The binder covers a patch where a helix face meets neighbouring strands and loops, mixing greasy side chains with charged ones. The target is a putative Se/S carrier protein-like domain-containing protein from Actinomycetota, possibly just one domain of it, and the binder is a nanobody. All structures and binding outcomes here come from computation, not measurement.

Target: MLGEAGGPTLGVIVFHTTSAAIKADKVLRQTSFATKLVPTPRHLSSDCGLAIRFNWIDKDGVAATLAAQSVEISAIHPLAPKR

Starting nanobody: EVQLQASGGGLVQAGGSLRLSCAASRSSSSFFWQGWYRQAPGKQRELVASIFFIGYKRYPDSVKGRFAISRDNAENTVYLQMNSLKPEDTAVYYCNTEDFDGRDFWGQGTQVTVSS

In silico complex, binder last:
């Protein structure tokens, strides 16, 4: 059995356009997932300044929800845990 | 450091209107979003309006259609127009902003009281 310490607790979704990010925000606020619009992290270059931060445990649920509503995303990245 | 100064609260009869103002000590271009929260006695603080740097606005269903947020970048001031006020809108209203580094700044509250 693998014990995992220091794995990601947060993730971020980046988008190609601000309209996609806004649609994602509207869709996800209809769910119980804890999500937040944030500035796109600087190390993740993007044409869009909006990203969505979410709890990593919810990754599959968040991704499935956006796919079901035809929200186009650019990528999903884990965020490194804080020290 | 950002200082936020909220004003415009007061006593108003149900069905009436008020406009709240929140003046910031720094340019609006510094902020990822700006908004308003409210808190009634014994209740949790709740978001009532936000405006993002790109102009996207959000409202909870409880105020949608009655409240409108706007921004005057020349005066570094955000406004909350509150129409069709109800007694349940009675609360202390706080302006709040978040910069692009995720830092939160809060203004002093302004009391809004709606009499039936």
């Amino acid at each position: 059995m693998l014990g995992e310490a220091g794995g990601p607790t947060l993730g971020v979704i980046v988008f190609h356009t601000t309209s996609a990010a806004i649609k994602a925000d509207k869709v996800l606020r209809q769910t119980s997932f804890a999500t937040k619009l944030v500035p796109t992290p600087r190390h993740l270059s993007s044409d869009c300044g909006l990203a969505i931060r979410f709890n990593w445990i919810d990754k599959d649920g968040v991704a499935a929800t956006l796919a079901a509503q035809s929200v186009e995303i650019s990528a999903i990245h884990p965020l490194a845990p804080k020290r | 450091e950002v200082q936020l100064q909220a004003s415009g609260g007061g006593l108003v009869q149900a069905g009436g209107s008020l406009r709240l103002s929140c003046a910031a000590s720094r340019s609006s271009s510094s902020f990822f979003w700006q908004g308003w929260y409210r808190q009634a006695p014994g209740k949790q603080r709740e978001l009532v309006a936000s405006i993002f740097f790109i102009g996207y606005k959000r409202y909870p269903d409880s105020v949608k259609g009655r409240f409108a947020i706007s921004r005057d970048n020349a005066e570094n001031t955000v406004y909350l127009q509150m129409n069709s006020l109800k007694p349940e809108d009675t609360a202390v209203y706080y302006c709040n902003t978040e910069d692009f580094d995720g830092r939160d700044f809060w203004g002093q509250g302004t009391q809004v009281t709606v009499s039936s």

Residues are numbered sequentially, not by an antibody scheme. Mutations are always in the binder, and the parent is the best design so far, initially the starting nanobody. Its Phe32 lies in CDR1, positions 52–58 in CDR2, and positions 98–104 in CDR3.

## Variant 1

Does the variant with Phe32 to Gly, Tyr56 to Arg, Glu98 to Asp and Phe100 to Leu lose or gain affinity?

Prediction: It loses a great deal, and no reliable pose emerges. In the parent, Phe32 covers target Leu37, Val38, Pro39 and Leu50, Tyr56 lies against the helix, Glu98 pairs with target Lys36, and Phe100 rests on target Pro39. No single mutation can be blamed.

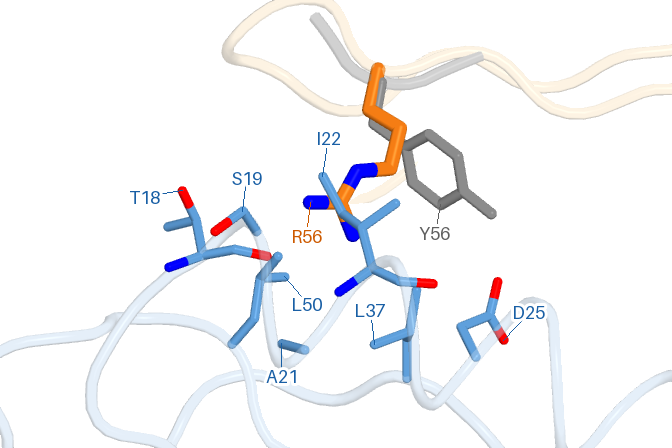
Tyr56 to Arg near target Ile22, Asp25 and Leu37, laid onto the parent's pose, with the old side chain gray, the new orange and target residues blue. Throughout, dashed lines are the polar contacts of just the one model drawn; a bond that most other predictions lack is treated as absent in the text.

## Variant 2

Can you explain whether Phe53 to Leu gains or loses affinity?

Prediction: It loses affinity. The parent's ring packs against target Leu50, while the variant has no dependable pose. Leucine is also greasy, so ring size or shape may matter.

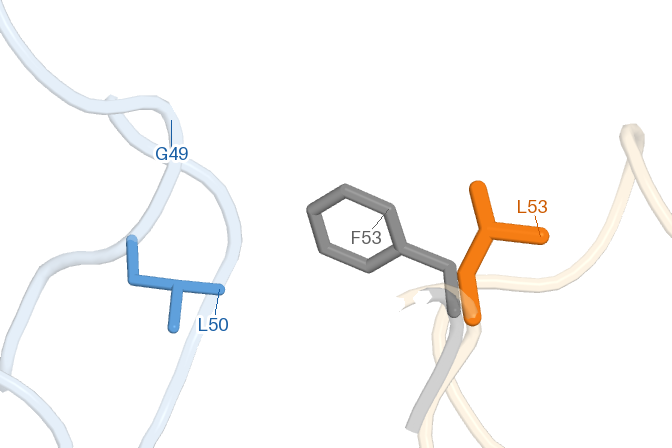
Phe53 to Leu beside target Gly49 and Leu50.

## Variant 3

Would Arg58 to Ser compromise the binder's hold?

Prediction: Yes, likely so. Arginine forms a salt bridge with target Asp25 and lies against target Arg29, despite their like charges. Serine keeps only a hydrogen bond to Arg29, apparently too little to replace a large side chain's contacts.

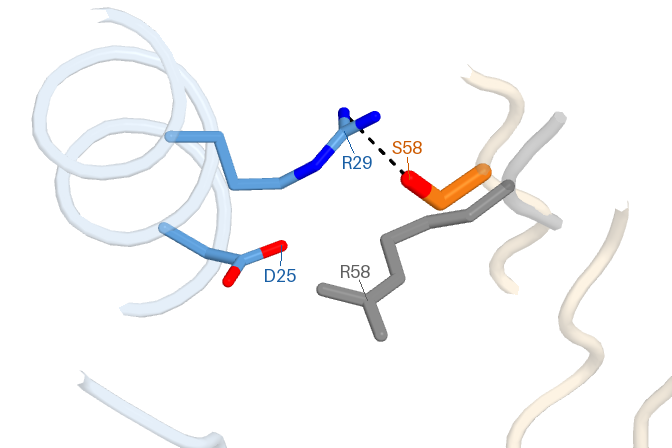
Arg58 to Ser with target Asp25 and Arg29.

## Variant 4

Does the Tyr56 to Glu variant bind more strongly?

Prediction: No, it appears to bind far more weakly, with no trustworthy pose. Tyrosine packs against target Ile22, Asp25, Lys26 and Leu37 and hydrogen-bonds to Asp25. Glutamate removes the ring and would probably repel that aspartate.

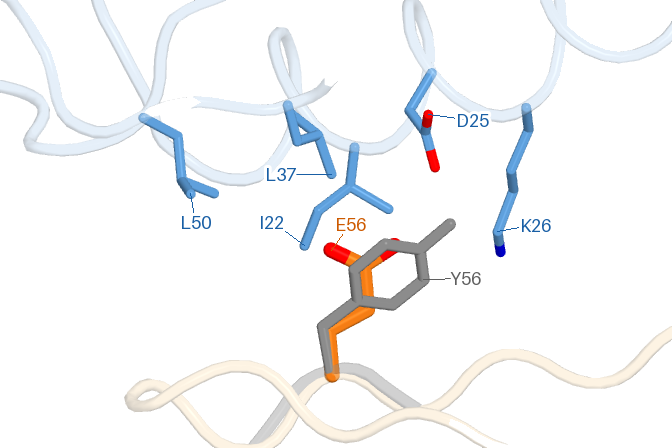
Tyr56 to Glu near target Ile22, Asp25 and Lys26, laid onto the parent's pose.

## Variant 5

Would you expect Phe32 to Gly with Arg58 to Lys to destabilise the complex?

Prediction: Yes, it is likely destabilised. Glycine only grazes target Pro39, and lysine loses the Asp25 salt bridge while staying near the target's positive Arg29. The binder shifts: its Trp33 reaches target Lys36 and the Leu37 backbone, and its Phe52 meets Val38, but its Tyr56 leaves Lys26. The new contacts apparently fail to compensate.

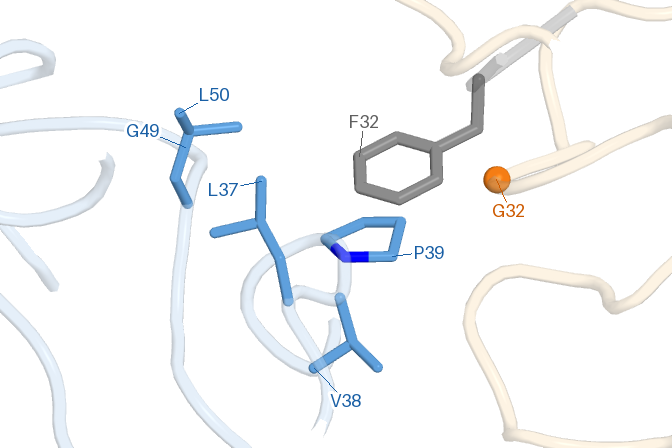
Phe32 to Gly facing target Leu37, Val38, Pro39 and Leu50.

## Variant 6

Is affinity lost or gained with Phe32 to Trp, Phe52 to Glu, Tyr56 to Ser and Phe100 to Trp?

Prediction: Much is lost, and the pose is unresolved. Two rings that touch target Leu37 give way to polar groups, while two on Pro39 grow. Lost packing and crowding are both plausible.

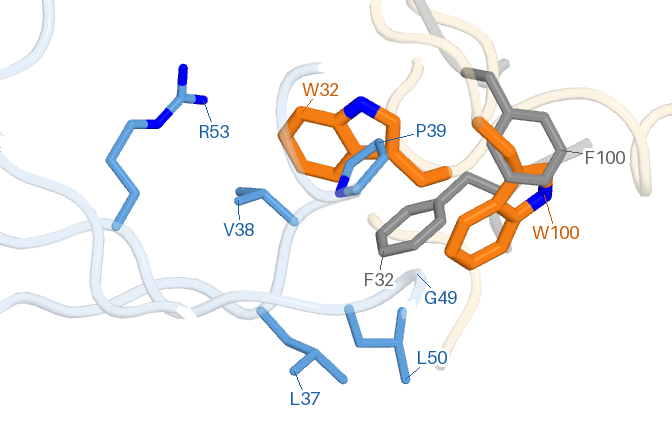
Phe32 to Trp and Phe100 to Trp around target Val38, Pro39 and Leu50.

## Variant 7

Do Phe52 to Tyr and Phe100 to Asp together gain or lose affinity?

Prediction: They lose it heavily, leaving no credible pose. The original rings cover target Leu37 and Pro39 respectively. Aspartate seems the harsher change, putting charge against nonpolar proline, but neither is tested alone here.

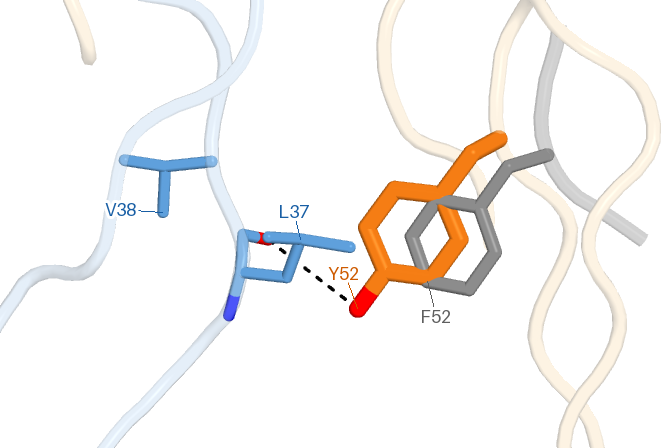
Phe52 to Tyr beside target Leu37 and Val38.

## Variant 8

Would Phe100 to His loosen the binder's hold?

Prediction: Yes, probably severely, and the binder cannot be placed with confidence. Histidine is still a ring, but smaller and more polar, which suggests that target Pro39 needs a hydrophobic face against it.

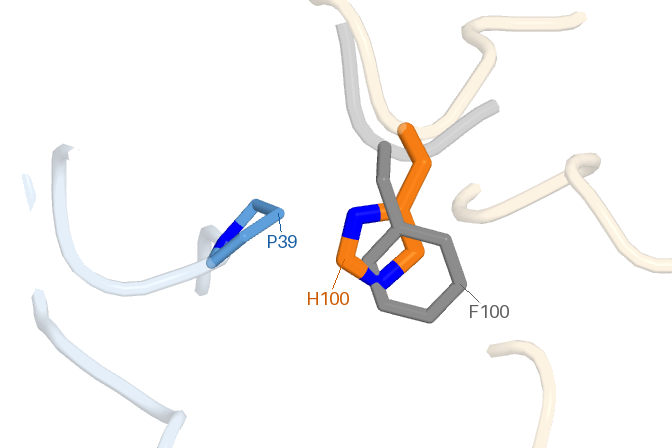
Phe100 to His at target Pro39.

## Variant 9

Is binding stronger with Phe32 to Ile and Phe52 to Trp?

Prediction: No, it appears much weaker, without a settled pose. Both phenylalanines pack on target Leu37. A branched chain and a larger ring remain hydrophobic, so shape is the likelier problem, at either position or both.

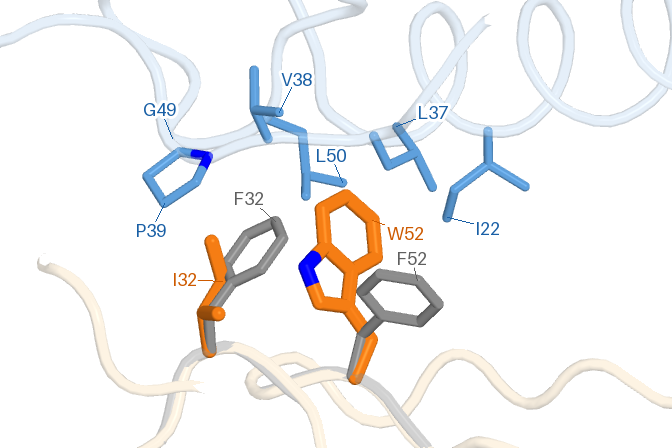
Phe32 to Ile and Phe52 to Trp around target Leu37 and Leu50, laid onto the parent's pose.

## Variant 10

Would you expect Gly102 to Glu to destabilise the complex?

Prediction: No, the complex is likely stabilised. Glycine makes no steady contact, whereas glutamate forms salt bridges with target Lys36 and Arg53 and packs against Val38 and Pro39. It plausibly helps by reaching two positive charges without sacrificing a ring. This variant becomes the parent.

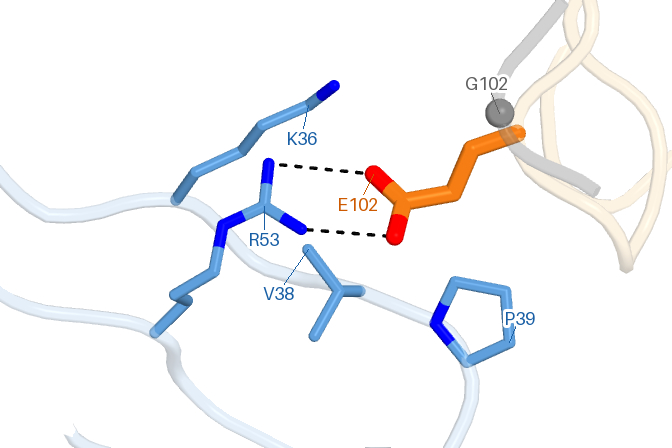
Gly102 to Glu among target Lys36, Val38, Pro39 and Arg53.

## Variant 11

Does combining Phe52 to Val, Phe53 to Tyr, Tyr56 to Leu and Asp101 to Glu lose or gain affinity?

Prediction: It loses affinity. Val52 and Leu56 only brush the target, and the hydrogen bond to its Asp25 disappears. Tyr53 keeps target Leu50 but not Gly49, and Glu101 preserves the parent's salt bridge to target Arg42. The two lost rings are the likeliest cause.

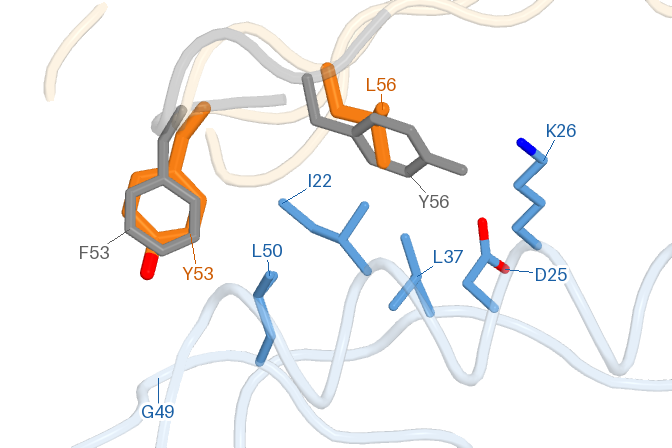
Tyr56 to Leu and Phe53 to Tyr near target Asp25, Leu37 and Leu50.

## Variant 12

Is affinity gained or lost with Tyr56 to Gln and Arg58 to Glu?

Prediction: It falls sharply, and no convincing pose remains. Both original residues engage target Asp25. Glutamine lacks tyrosine's broad face, and glutamate might attract target Arg29 but repel Asp25.

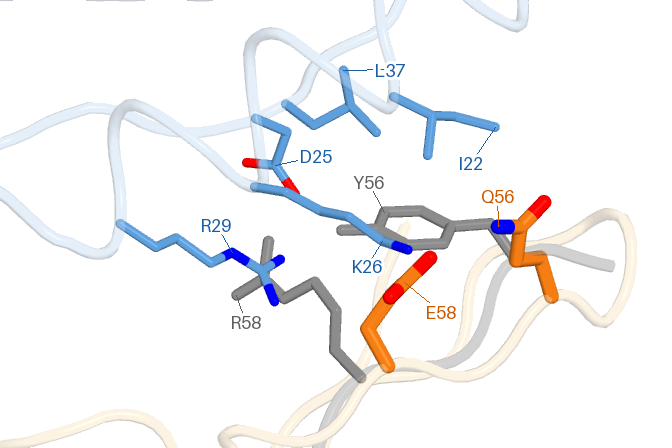
Tyr56 to Gln and Arg58 to Glu by target Asp25, Lys26 and Arg29.

## Variant 13

Would Phe52 to Tyr, Phe53 to Tyr, Ile54 to Val and Arg58 to Tyr compromise the hold?

Prediction: Unlikely; it probably tightens. Tyr52 keeps target Leu37 and adds a hydrogen bond to Arg29. Tyr58 packs on Arg29 without a like-charge clash, though the Asp25 salt bridge goes. Tyr53 retains only target Leu50, and Val54 only Thr18. Better chemistry around Arg29 may outweigh these losses, but no mutation is isolated. All four carry forward.

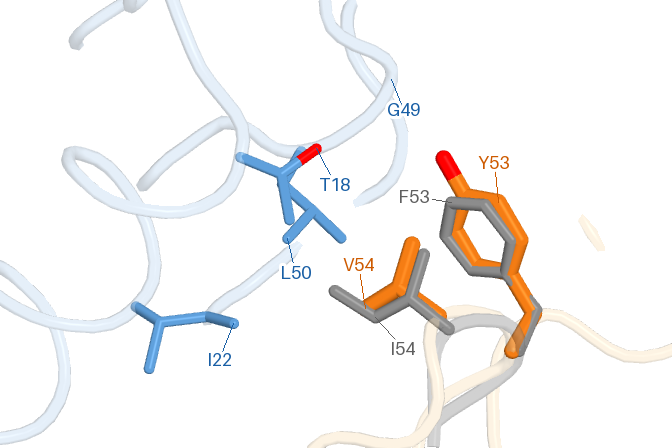
Ile54 to Val and Phe53 to Tyr near target Thr18, Ile22 and Leu50.

## Variant 14

Does the Tyr56 to Phe variant bind more strongly?

Prediction: No, it appears far weaker and has no reliable pose. Only a hydroxyl is removed, which suggests that the hydrogen bond to target Asp25 is crucial and the ring alone is insufficient.

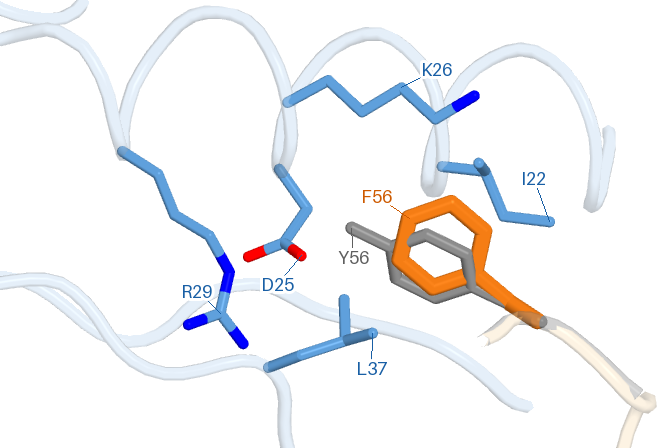
Tyr56 to Phe near target Ile22, Asp25 and Lys26, laid onto the parent's pose.

## Variant 15

Would you expect Trp33 to Glu with Asp104 to Gln to destabilise the complex?

Prediction: No, it is likely stabilised. Position 33, in CDR1, has no steady target contact before or after, and position 104 gains only a faint touch on target Lys36. The contacts do not explain the gain. Both mutations join the parent.

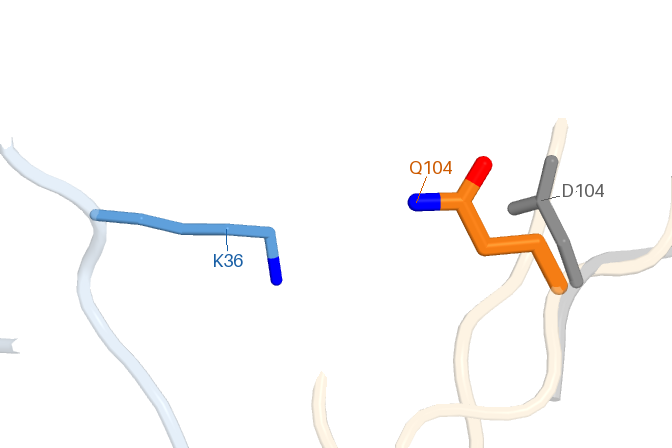
Asp104 to Gln near target Lys36.

## Variant 16

Do Tyr52 to Phe, Val54 to Thr, Tyr58 to Met and Asp101 to Gln together lose or gain affinity?

Prediction: They lose a great deal. The binder shifts, moving positions 52 and 54 onto target Pro39, while Met58 and Gln101 let go of target Arg29 and Arg42. Target Lys36 trades binder Glu102 for Glu33, and binder Tyr56 stops packing on Asp25. Releasing both arginines may unseat the binder.

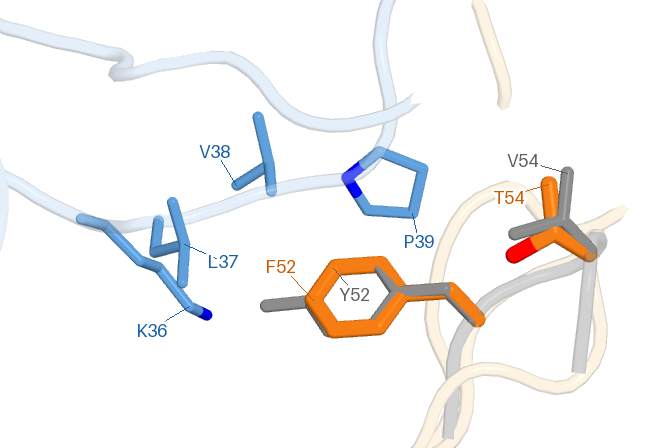
Tyr52 to Phe and Val54 to Thr near target Leu37 and Pro39, with the parent laid onto the new pose.

## Variant 17

Does pairing Tyr52 to Gln with Tyr58 to Arg gain or lose affinity?

Prediction: It loses substantially. Neither residue holds target Arg29 any longer, Gln52 scarcely reaches Leu37, and Arg58 does not recover its earlier salt bridge. Binder Tyr53 also leaves Leu50, and Glu102 leaves Lys36 and Pro39, suggesting that the two tyrosines help seat the wider interface.

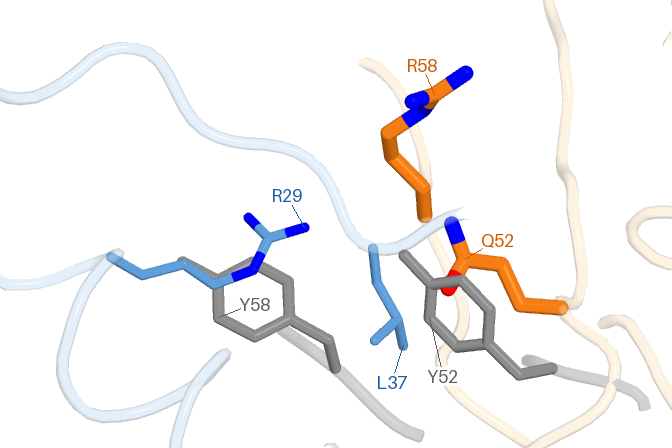
Tyr52 to Gln and Tyr58 to Arg with target Arg29 and Leu37.

## What the target wants

The best design is variant 15, which includes the mutations of variants 10 and 13. It has a confidently modelled interface and is predicted to bind far better than the start.

Final nanobody: EVQLQASGGGLVQAGGSLRLSCAASRSSSSFFEQGWYRQAPGKQRELVASIYYVGYKYYPDSVKGRFAISRDNAENTVYLQMNSLKPEDTAVYYCNTEDFDERQFWGQGTQVTVSS

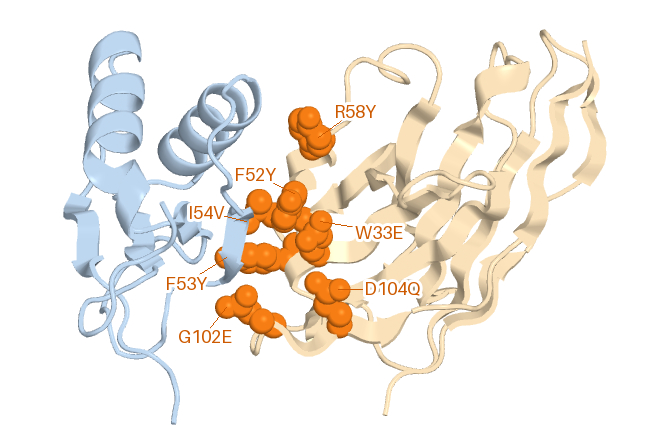
The final complex, with the target pale blue, the binder pale orange and side chains that differ from the start as orange spheres.

The predictions favor aromatic rings over the target's greasy centre: binder Phe32 across Leu37, Val38, Pro39 and Leu50, Phe100 on Pro39, and Phe or Tyr at position 53 on Leu50. Along the target's helix they favor binder Tyr56, with both its ring and its hydroxyl for Asp25. The best design also sets Tyr52 and Tyr58 against target Arg29 and Val54 against Thr18, though these are supported only as a group.

At the target's positive rim, the predictions favor CDR3 acids: Glu98 for Lys36, Asp101 for Arg42 and, best supported, Glu102 for Lys36 and Arg53. They disfavor replacing Tyr56, even with phenylalanine, trading interface rings for small, aliphatic or polar side chains, and putting serine at position 58.